The target was a four helix bundle protein from Bacteroidota.

Target sequence: MKIDRPYEQLPVWKNLMEFVKMIYMVTSTFPPDEKEGITRKLRNSVTDIPVFIASGVSSRISIDSKPFLQQASSALMQTETLLLISMHLSIIQASEFESFQNQILVLNDELQQLIIRIDRKFN

Starting minibinder sequence: GAAEELAELTAILENIPNPTPEEREELFDRIERAFKKAARAEEEGGEDAEEIQAERQRLLQVLLQKFSGSSSDSTLDAAFERLEEDDD

Structure prediction before any mutation:
């Protein structure tokens, strides 16, 4: 039986898992010669996001969660930059980039709201 | 075939106005599986590879638009409250 972990209760977690799947689906359409290039970079960056969240919210939320959530936000911005590069290289369309950017905006807002709440409770 | 399956999923996605969380998860899983199958078929380079690529890109665009920008602030408050319950 699966054990439910604390970070899985965060609303950002379900949205993030869908986002990770979408990045994997879109990068499956990338040119094969990018397999060790931008495809790998995108997949590494996007999977780092939930790993950082899990590290910060492994048992409970505390002031020690904040640096990990900041690292998750940084990895999210790195993912956006790699998607922007993909658009400028004509690997994805502008409409695809804009849709990803809207999702990233929502995800990042959720991360920042967590950080704000941590600051208010523990500072 | 793969192209027909992708087109069916696109139509389902376009015509479902407000999926429940369970319907959303099930639909996403179906799309992901169909996407992986189509990507393999496209890589093999059969006669219908261009049609499969077009349908796959169309489905991706609809998927991104359908699931873009959805979030609830009230669920975040509830989750934070549960996770901050400790003895400090």
């Amino acid at each position: 039986m699966k054990i439910d972990r604390p970070y899985e209760q965060l609303p950002v977690w379900k949205n993030l898992m869908e986002f990770v799947k979408m990045i994997y689906m879109v990068t499956s359409t990338f040119p094969p010669d990018e397999k060790e290039g931008i495809t790998r970079k995108l997949r590494n960056s996007v999977t780092d996001i939930p790993v950082f969240i899990a590290s910060g919210v492994s048992s409970r939320i505390s002031i020690d969660s904040k640096p990990f959530l900041q690292q998750a936000s940084s990895a999210l911005m790195q993912t956006e930059t790699l998607l922007l590069i993909s658009m400028h290289l004509s690997i994805i369309q502008a409409s695809e980039f804009e849709s990803f950017q809207n999702q990233i905006l929502v995800l990042n807002d959720e991360l920042q709201q967590l950080i704000i709440r941590i600051d208010r409770k523990f500072n | 075939g793969a192209a027909e399956e992708l087109a069916e999923l696109t139509a389902i996605l376009e015509n479902i106005p407000n999926p429940t969380p369970e319907e959303r998860e099930e639909l996403f899983d179906r799309i992901e599986r169909a996407f992986k199958k189509a990507a393999r078929a496209e890589e093999e380079g059969g006669e219908d590879a261009e049609e499969i690529q077009a349908e796959r890109q169309r489905l991706l665009q609809v998927l991104l638009q359908k699931f873009s920008g959805s979030s609830s602030d009230s669920t975040l408050d509830a989750a934070f409250e549960r996770l901050e319950e400790d003895d400090d």

Every structure and outcome described here was computed, and none was measured.

## Mutant 1: F28I+L64N

In the starting design, the first incumbent, Phe28 of helix 2 lay against the target's Glu18, Lys21, Met22 and Met25, while Leu64 of helix 3 met the target's Met22, Glu96, Ser99 and Phe100. The predicted interaction between the target and the F28I+L64N mutant suffered. No reliable bound arrangement emerged. Both mutations probably reduced the nonpolar cover around Met22, but their effects could not be separated.

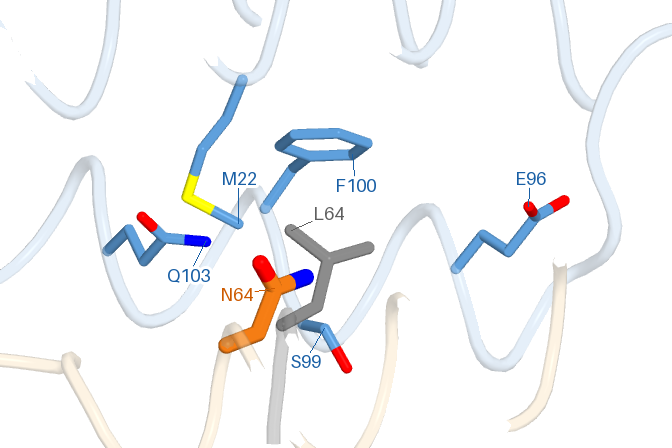
L64N beside target Met22, Glu96, Ser99 and Phe100, with the old side chain gray, the new one orange and target residues blue. The close-ups each come from a single predicted structure, whose polar contacts are dashed; the discussion ignores those that don't recur across predictions.

## Mutant 2: L63A+S71P

Binder Leu63, in helix 3, touched target Met22 and Met25, and the binder's loop residue Ser71 hydrogen-bonded to target Glu110. When L63A+S71P was introduced into the incumbent, predicted binding held steady. Ala63 only grazed Met22, Pro71 rested against target Pro11 and Glu110, and binder Leu76 lost touch with target Leu114. The proline ring may have made up for packing lost elsewhere. Neither mutation was kept.

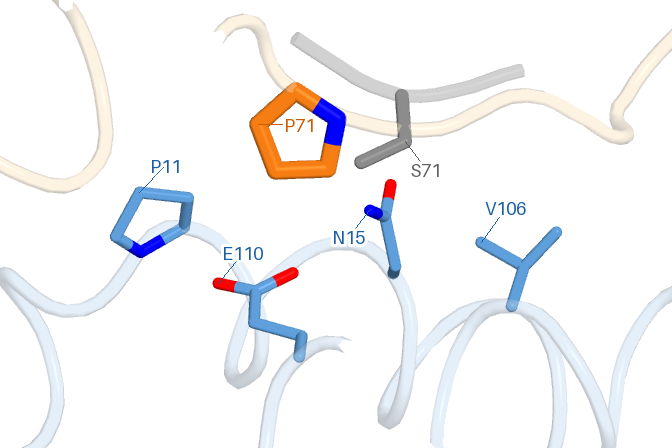
S71P with target Pro11, Asn15, Val106 and Glu110.

## Mutant 3: R56Q+R82K

Arg56 in binder helix 3 leaned on target Thr29, and Arg82 in helix 4 hydrogen-bonded to target Gln9. In terms of modelled binding, R56Q+R82K was neither a gain nor a loss, and the incumbent stayed. Gln56 still met Thr29, which gained a hydrogen bond from binder Gln57, while Lys82 scarcely reached Gln9. Neither guanidinium group seemed essential, although small gains and losses may have cancelled.

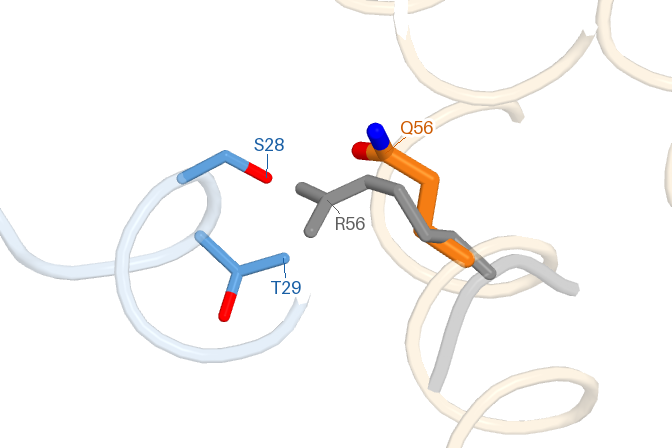
R56Q with target Ser28 and Thr29.

## Mutant 4: R24H+F28N

R24H+F28N altered two residues of binder helix 2: Arg24, which formed a salt bridge with target Glu18, and Phe28, whose ring covered target Glu18, Lys21, Met22 and Met25. The computed verdict was a probable impairment, and a large one. The mutant could not be placed on the target with confidence. Histidine is shorter than arginine and mostly uncharged, and asparagine is small and polar, so an ion pair and a hydrophobic contact were probably lost together.

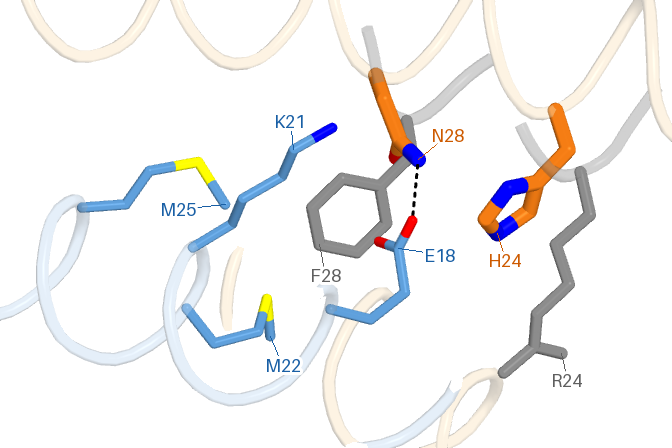
R24H+F28N with target Glu18, Lys21, Met22 and Met25.

## Mutant 5: E25S

Glu25, in binder helix 2, had no lasting contact with the target. The modelled interaction was unaffected by E25S, and the mutation was set aside. Ser25 merely brushed target Lys14, suggesting that in this design the position was too peripheral for its charge to matter.

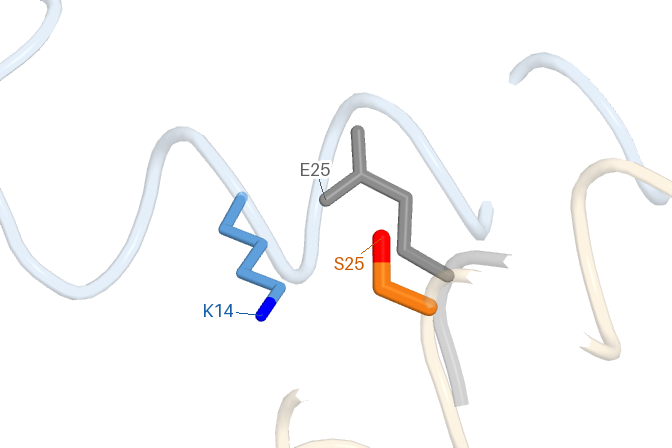
E25S with target Lys14.

## Mutant 6: F28N

This mutant changed only binder Phe28, the ring spanning target Glu18, Lys21, Met22 and Met25. When F28N was introduced into the incumbent, predicted binding declined sharply. No dependable pose was found even with binder Arg24 intact, so F28N alone could account for the fate of mutant 4. Methionines and the aliphatic stems of charged residues make a greasy surface, which a short amide is probably ill suited to cover.

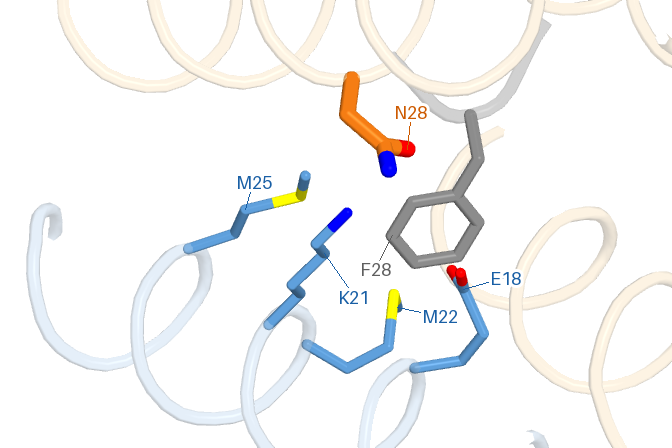
F28N with target Glu18, Lys21, Met22 and Met25.

## Mutant 7: L64V+E84A

Binder Leu64 contacted target Met22, Glu96, Ser99 and Phe100, while Glu84, in the binder's tail, lay along target Lys121 and formed a salt bridge with it. In terms of predicted binding, L64V+E84A was an improvement, and the mutant became the incumbent.

Val64 retained Met22, Ser99 and Phe100. Ala84 still touched Lys121, and its backbone hydrogen-bonded to target Arg60. Smaller nonpolar residues apparently sufficed at both sites, perhaps because an exposed salt bridge adds little in water. This mutant could not show which mutation brought the gain.

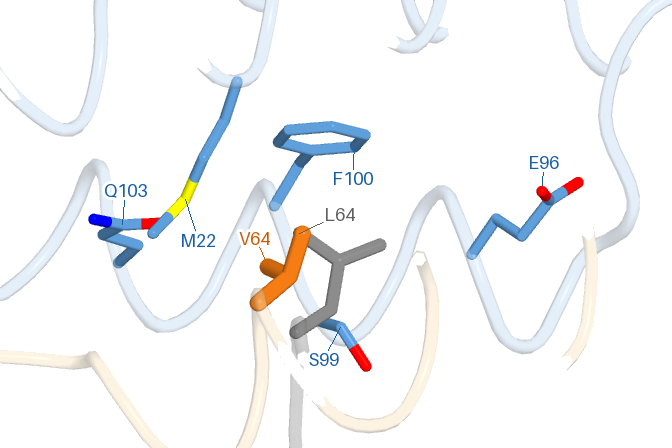
L64V with target Met22, Glu96, Ser99 and Phe100.

## Mutant 8: L83A

Leu83, at the end of binder helix 4, nestled among target Pro6, Gln9, Leu10 and Ile61, and shared a main-chain hydrogen bond with Ile61. The calculation marked L83A as a probable impairment. Ala83 kept that bond but, of the four partners, touched only Ile61. A methyl group presumably left the hollow underfilled, and a new salt bridge from binder Glu81 to target Lys121 did not compensate.

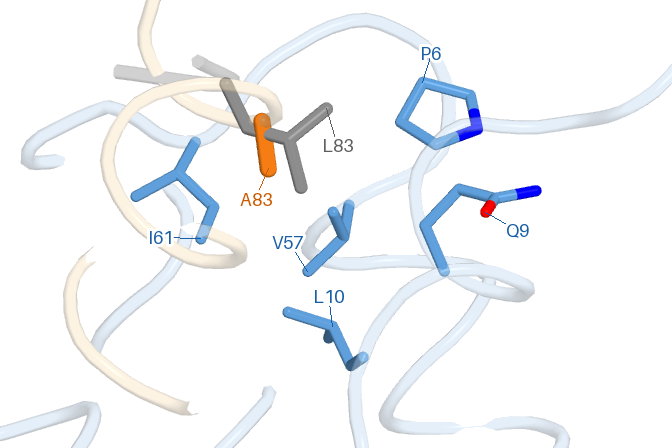
L83A with target Pro6, Gln9, Leu10 and Ile61.

## Mutant 9: E32F

In the incumbent, Glu32 of helix 2 made only glancing contact with target Lys21 and Met25. The predicted interaction between the target and the E32F mutant was essentially unchanged, so the incumbent stood. Phe32 did settle against both residues, a chemically reasonable match, and the contacts did not explain why this earned nothing.

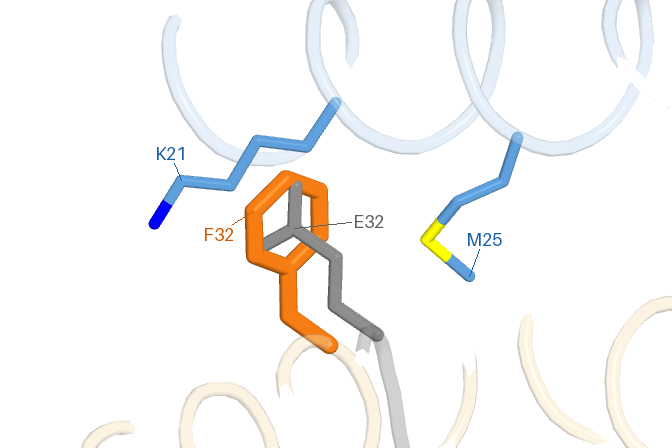
E32F with target Lys21 and Met25.

## Mutant 10: L76E+D87E

Leu76 in binder helix 4 sat against target Pro11, Gln113 and Arg117, while Asp87 in the tail skimmed target Lys121. When L76E+D87E was introduced, computed binding declined. Glu76 held only Pro11 and came close to the negative charge of target Glu110, and Glu87 found no regular partner. Lost packing and repulsion at position 76 offered the likeliest explanation, despite some new contacts along binder helix 3, though L76E was not tested alone.

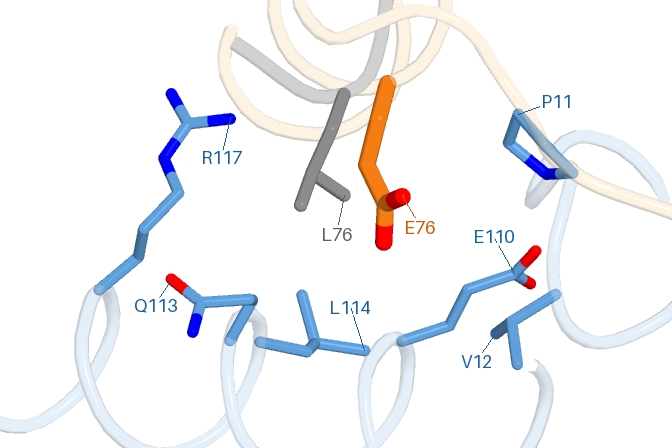
L76E with target Pro11, Glu110, Gln113 and Arg117.

## Mutant 11: D77F+L83Q

In binder helix 4, Asp77 formed a salt bridge with target Arg117, and Leu83 filled the hollow between target Pro6, Gln9, Leu10 and Ile61. In terms of expected binding, D77F+L83Q was a long step backward from the incumbent. The bound position became uncertain. Phenylalanine cannot form the ion pair, and glutamine brings a polar group to a largely nonpolar site, so either or both may have been responsible.

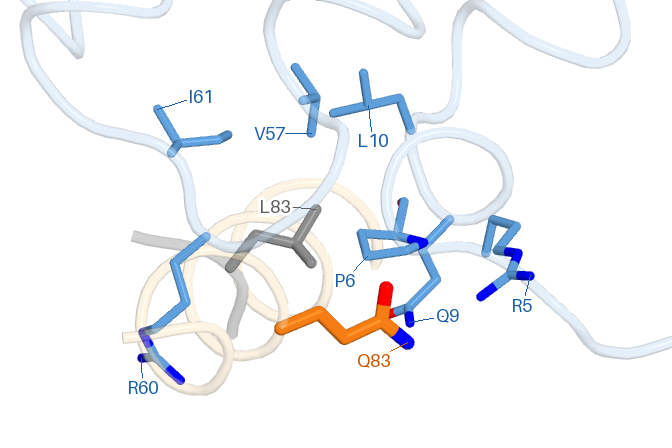
L83Q, with the mutant laid onto the earlier design's pose, near target Pro6, Gln9, Leu10 and Ile61.

## Mutant 12: G69M

Gly69, in the loop between binder helices 3 and 4, lay just within reach of target Asn15, Val106 and Glu110. The prediction for G69M was a probable improvement, and this mutant became the incumbent.

Met69 stretched across target Asn15, Phe19, Gln103, Val106 and Leu107. Nearby, binder Gln65 gained a hydrogen bond to target Ser95, and the backbone of binder Ser70 gained one to Asn15. The flexible, nonpolar side chain probably filled a groove between target helices that glycine had left vacant.

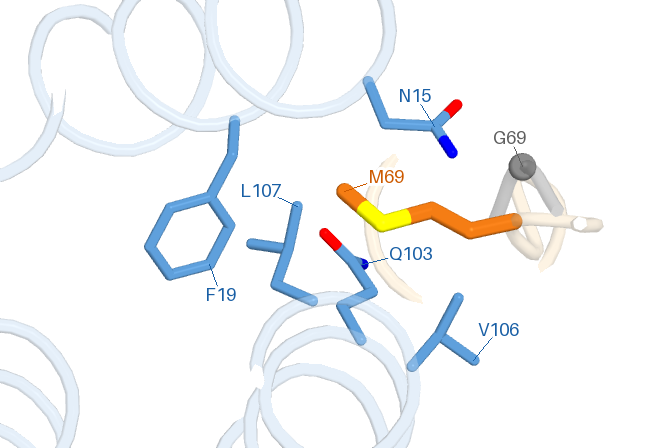
G69M with target Asn15, Phe19, Gln103, Val106 and Leu107.

## Mutant 13: F28Y+F67L

Binder Phe28 still covered target Glu18, Lys21, Met22 and Met25, while Phe67, in the loop after helix 3, lightly touched target Met22 and Gln103. The modelled interaction between the target and the F28Y+F67L mutant suffered badly. Leu67 kept the same faint contacts, but Tyr28 was left with only a slight touch on Glu18. This suggested that the site could not accommodate an added hydroxyl, although a contribution from F67L could not be excluded.

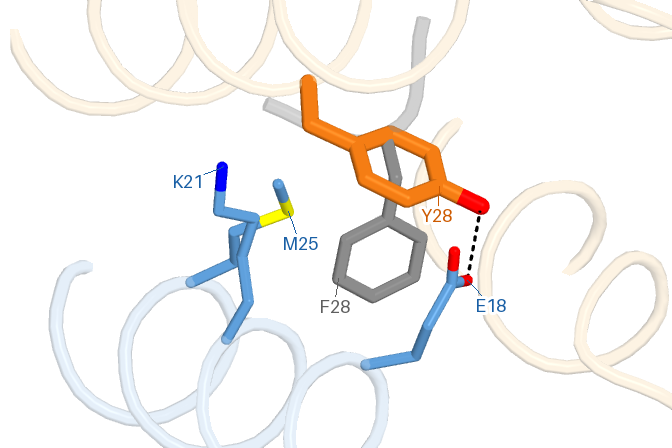
F28Y, with the old binder laid onto the new pose, near target Glu18, Lys21 and Met25.

## Mutant 14: A84E

Ala84 in the binder's tail rested on target Lys121, and A84E restored the starting residue. When it was introduced into the incumbent, predicted binding declined. Glu84 recovered the salt bridge to Lys121 and made a backbone hydrogen bond to target Arg60, so the contacts did not explain the loss. The cost of desolvating a carboxylate was one possibility. The reversal implied that E84A had contributed to the gain in mutant 7.

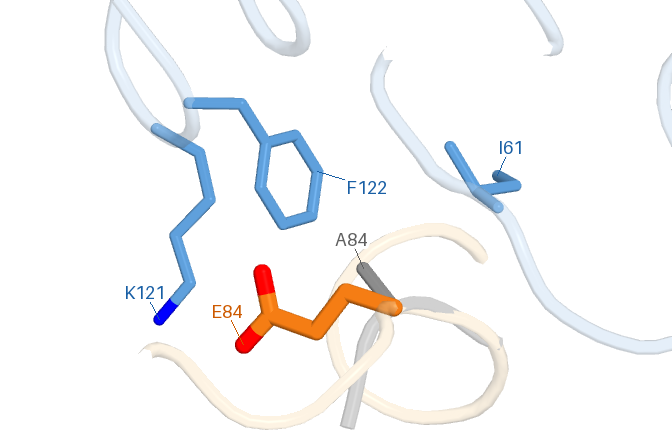
A84E with target Ile61, Lys121 and Phe122.

## Mutant 15: L76P

Leu76, early in binder helix 4, bridged target Pro11, Gln113 and Arg117. L76P was computed to be a probable impairment. Pro76 hardly reached Pro11 and Arg117, and binder Ser71 and Thr75 parted from target Glu110 and Pro11, respectively. Proline may have disturbed the local backbone, but the feature shared with mutant 10 was the loss of leucine's nonpolar packing.

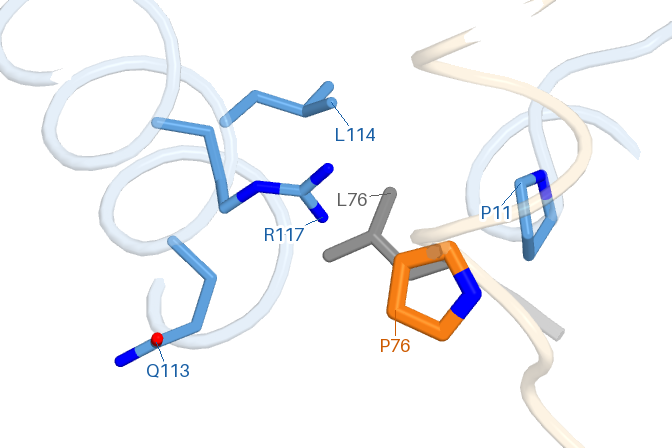
L76P with target Pro11, Gln113, Leu114 and Arg117.

## Mutant 16: E25S+E32F

In helix 2 of this incumbent, Glu25 formed a salt bridge with target Lys14, and Glu32 lay against target Lys21 and formed another. The predicted interaction between the target and the E25S+E32F mutant benefited greatly, and both mutations were carried forward.

Ser25 hydrogen-bonded to Lys14, Phe32 covered target Lys21 and Met25, and binder Asp29 took over the salt bridge to Lys21. Both lysines thus kept polar partners while more nonpolar surface was probably buried. Each mutation had been neutral alone in an earlier incumbent, so the gain may have depended on their pairing, on the intervening mutations, or on both.

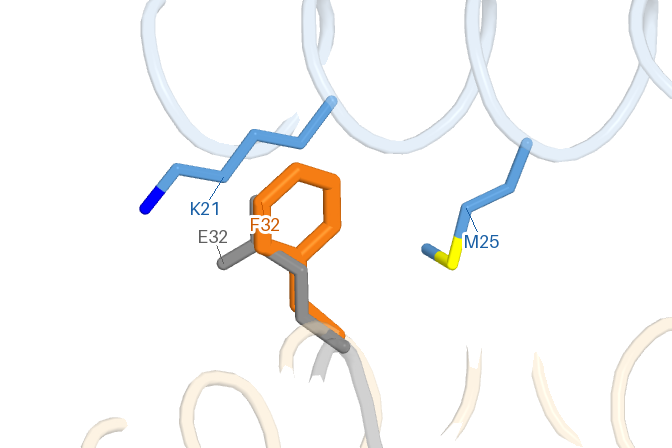
E32F with target Lys21 and Met25.

## Mutant 17: L9I+V64N

Leu9 in binder helix 1 had no persistent target contact, whereas Val64 touched target Glu96 and Phe100 and hydrogen-bonded through its backbone to target Ser99. In terms of predicted binding, L9I+V64N was a step backward. Ile9 stayed out of the interface, Asn64 engaged only Ser99, and binder Leu63 and Phe67 lost their hold on target Met25 and Met22, respectively. As in mutant 1, asparagine seemed a poor partner for Phe100, though neither mutant isolated it.

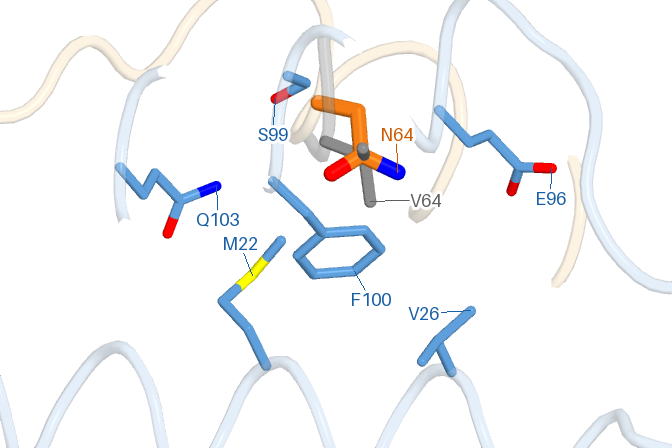
V64N with target Met22, Glu96, Ser99 and Phe100.

## Mutant 18: I31M

Ile31 in binder helix 2 had touched target Met25 in the starting design but made no consistent target contact in the incumbent. I31M was predicted to be a probable impairment. Met31 also stayed clear of the target. Binder Ser25 lost its hydrogen bond to target Lys14, while binder Gln65 gained one to the backbone of target Ser95. A small shift of helix 2 was conceivable, but the contacts gave no direct explanation.

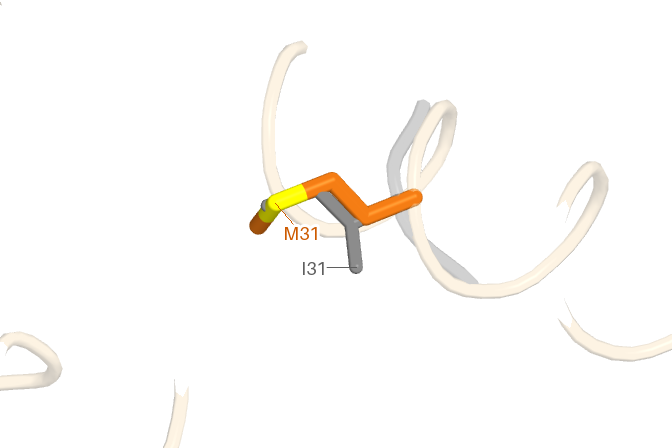
I31M, with no target residue close enough to be drawn.

## The final design

The best design was mutant 16, which carried E25S+E32F+L64V+G69M+E84A relative to the start. Its interface was modelled with confidence, and its predicted binding was far better than that of the starting design.

Final sequence: GAAEELAELTAILENIPNPTPEERSELFDRIFRAFKKAARAEEEGGEDAEEIQAERQRLLQVLVQKFSMSSSDSTLDAAFERLAEDDD

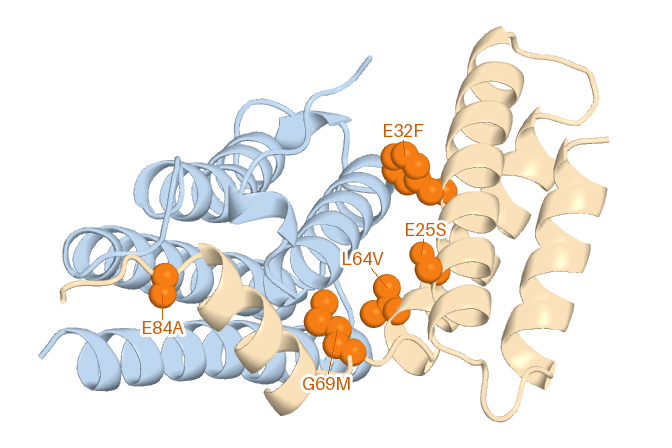
The whole final complex, with the target pale blue, the binder pale orange and the side chains that differ from the start as orange spheres.

## What the target wanted

The predictions favored nonpolar anchors spread along the interface. Binder position 28 called for phenylalanine against target Glu18, Lys21 and Met25. Leucine was preferred at binder position 76, beside target Pro11 and Arg117, and at 83, beside target Leu10 and Ile61. Methionine at 69 suited the groove by target Val106 and Leu107, and valine or leucine at 64 suited target Phe100. Binder Phe80 also lay against target Ile61, Arg117 and Ile118, but was never varied.

Around these anchors, the predictions favored alanine at binder position 84 and the pairing of Ser25 with Phe32. Binder Arg24, Asp29 and Asp77 supplied salt bridges to target Glu18, Lys21 and Arg117, although none was tested alone, and restoring a bridge at 84 lowered predicted binding. The changes to avoid were polar or charged replacements for the anchors, especially an acid near target Glu110, along with alanine at binder position 83, proline at 76 and methionine at 31.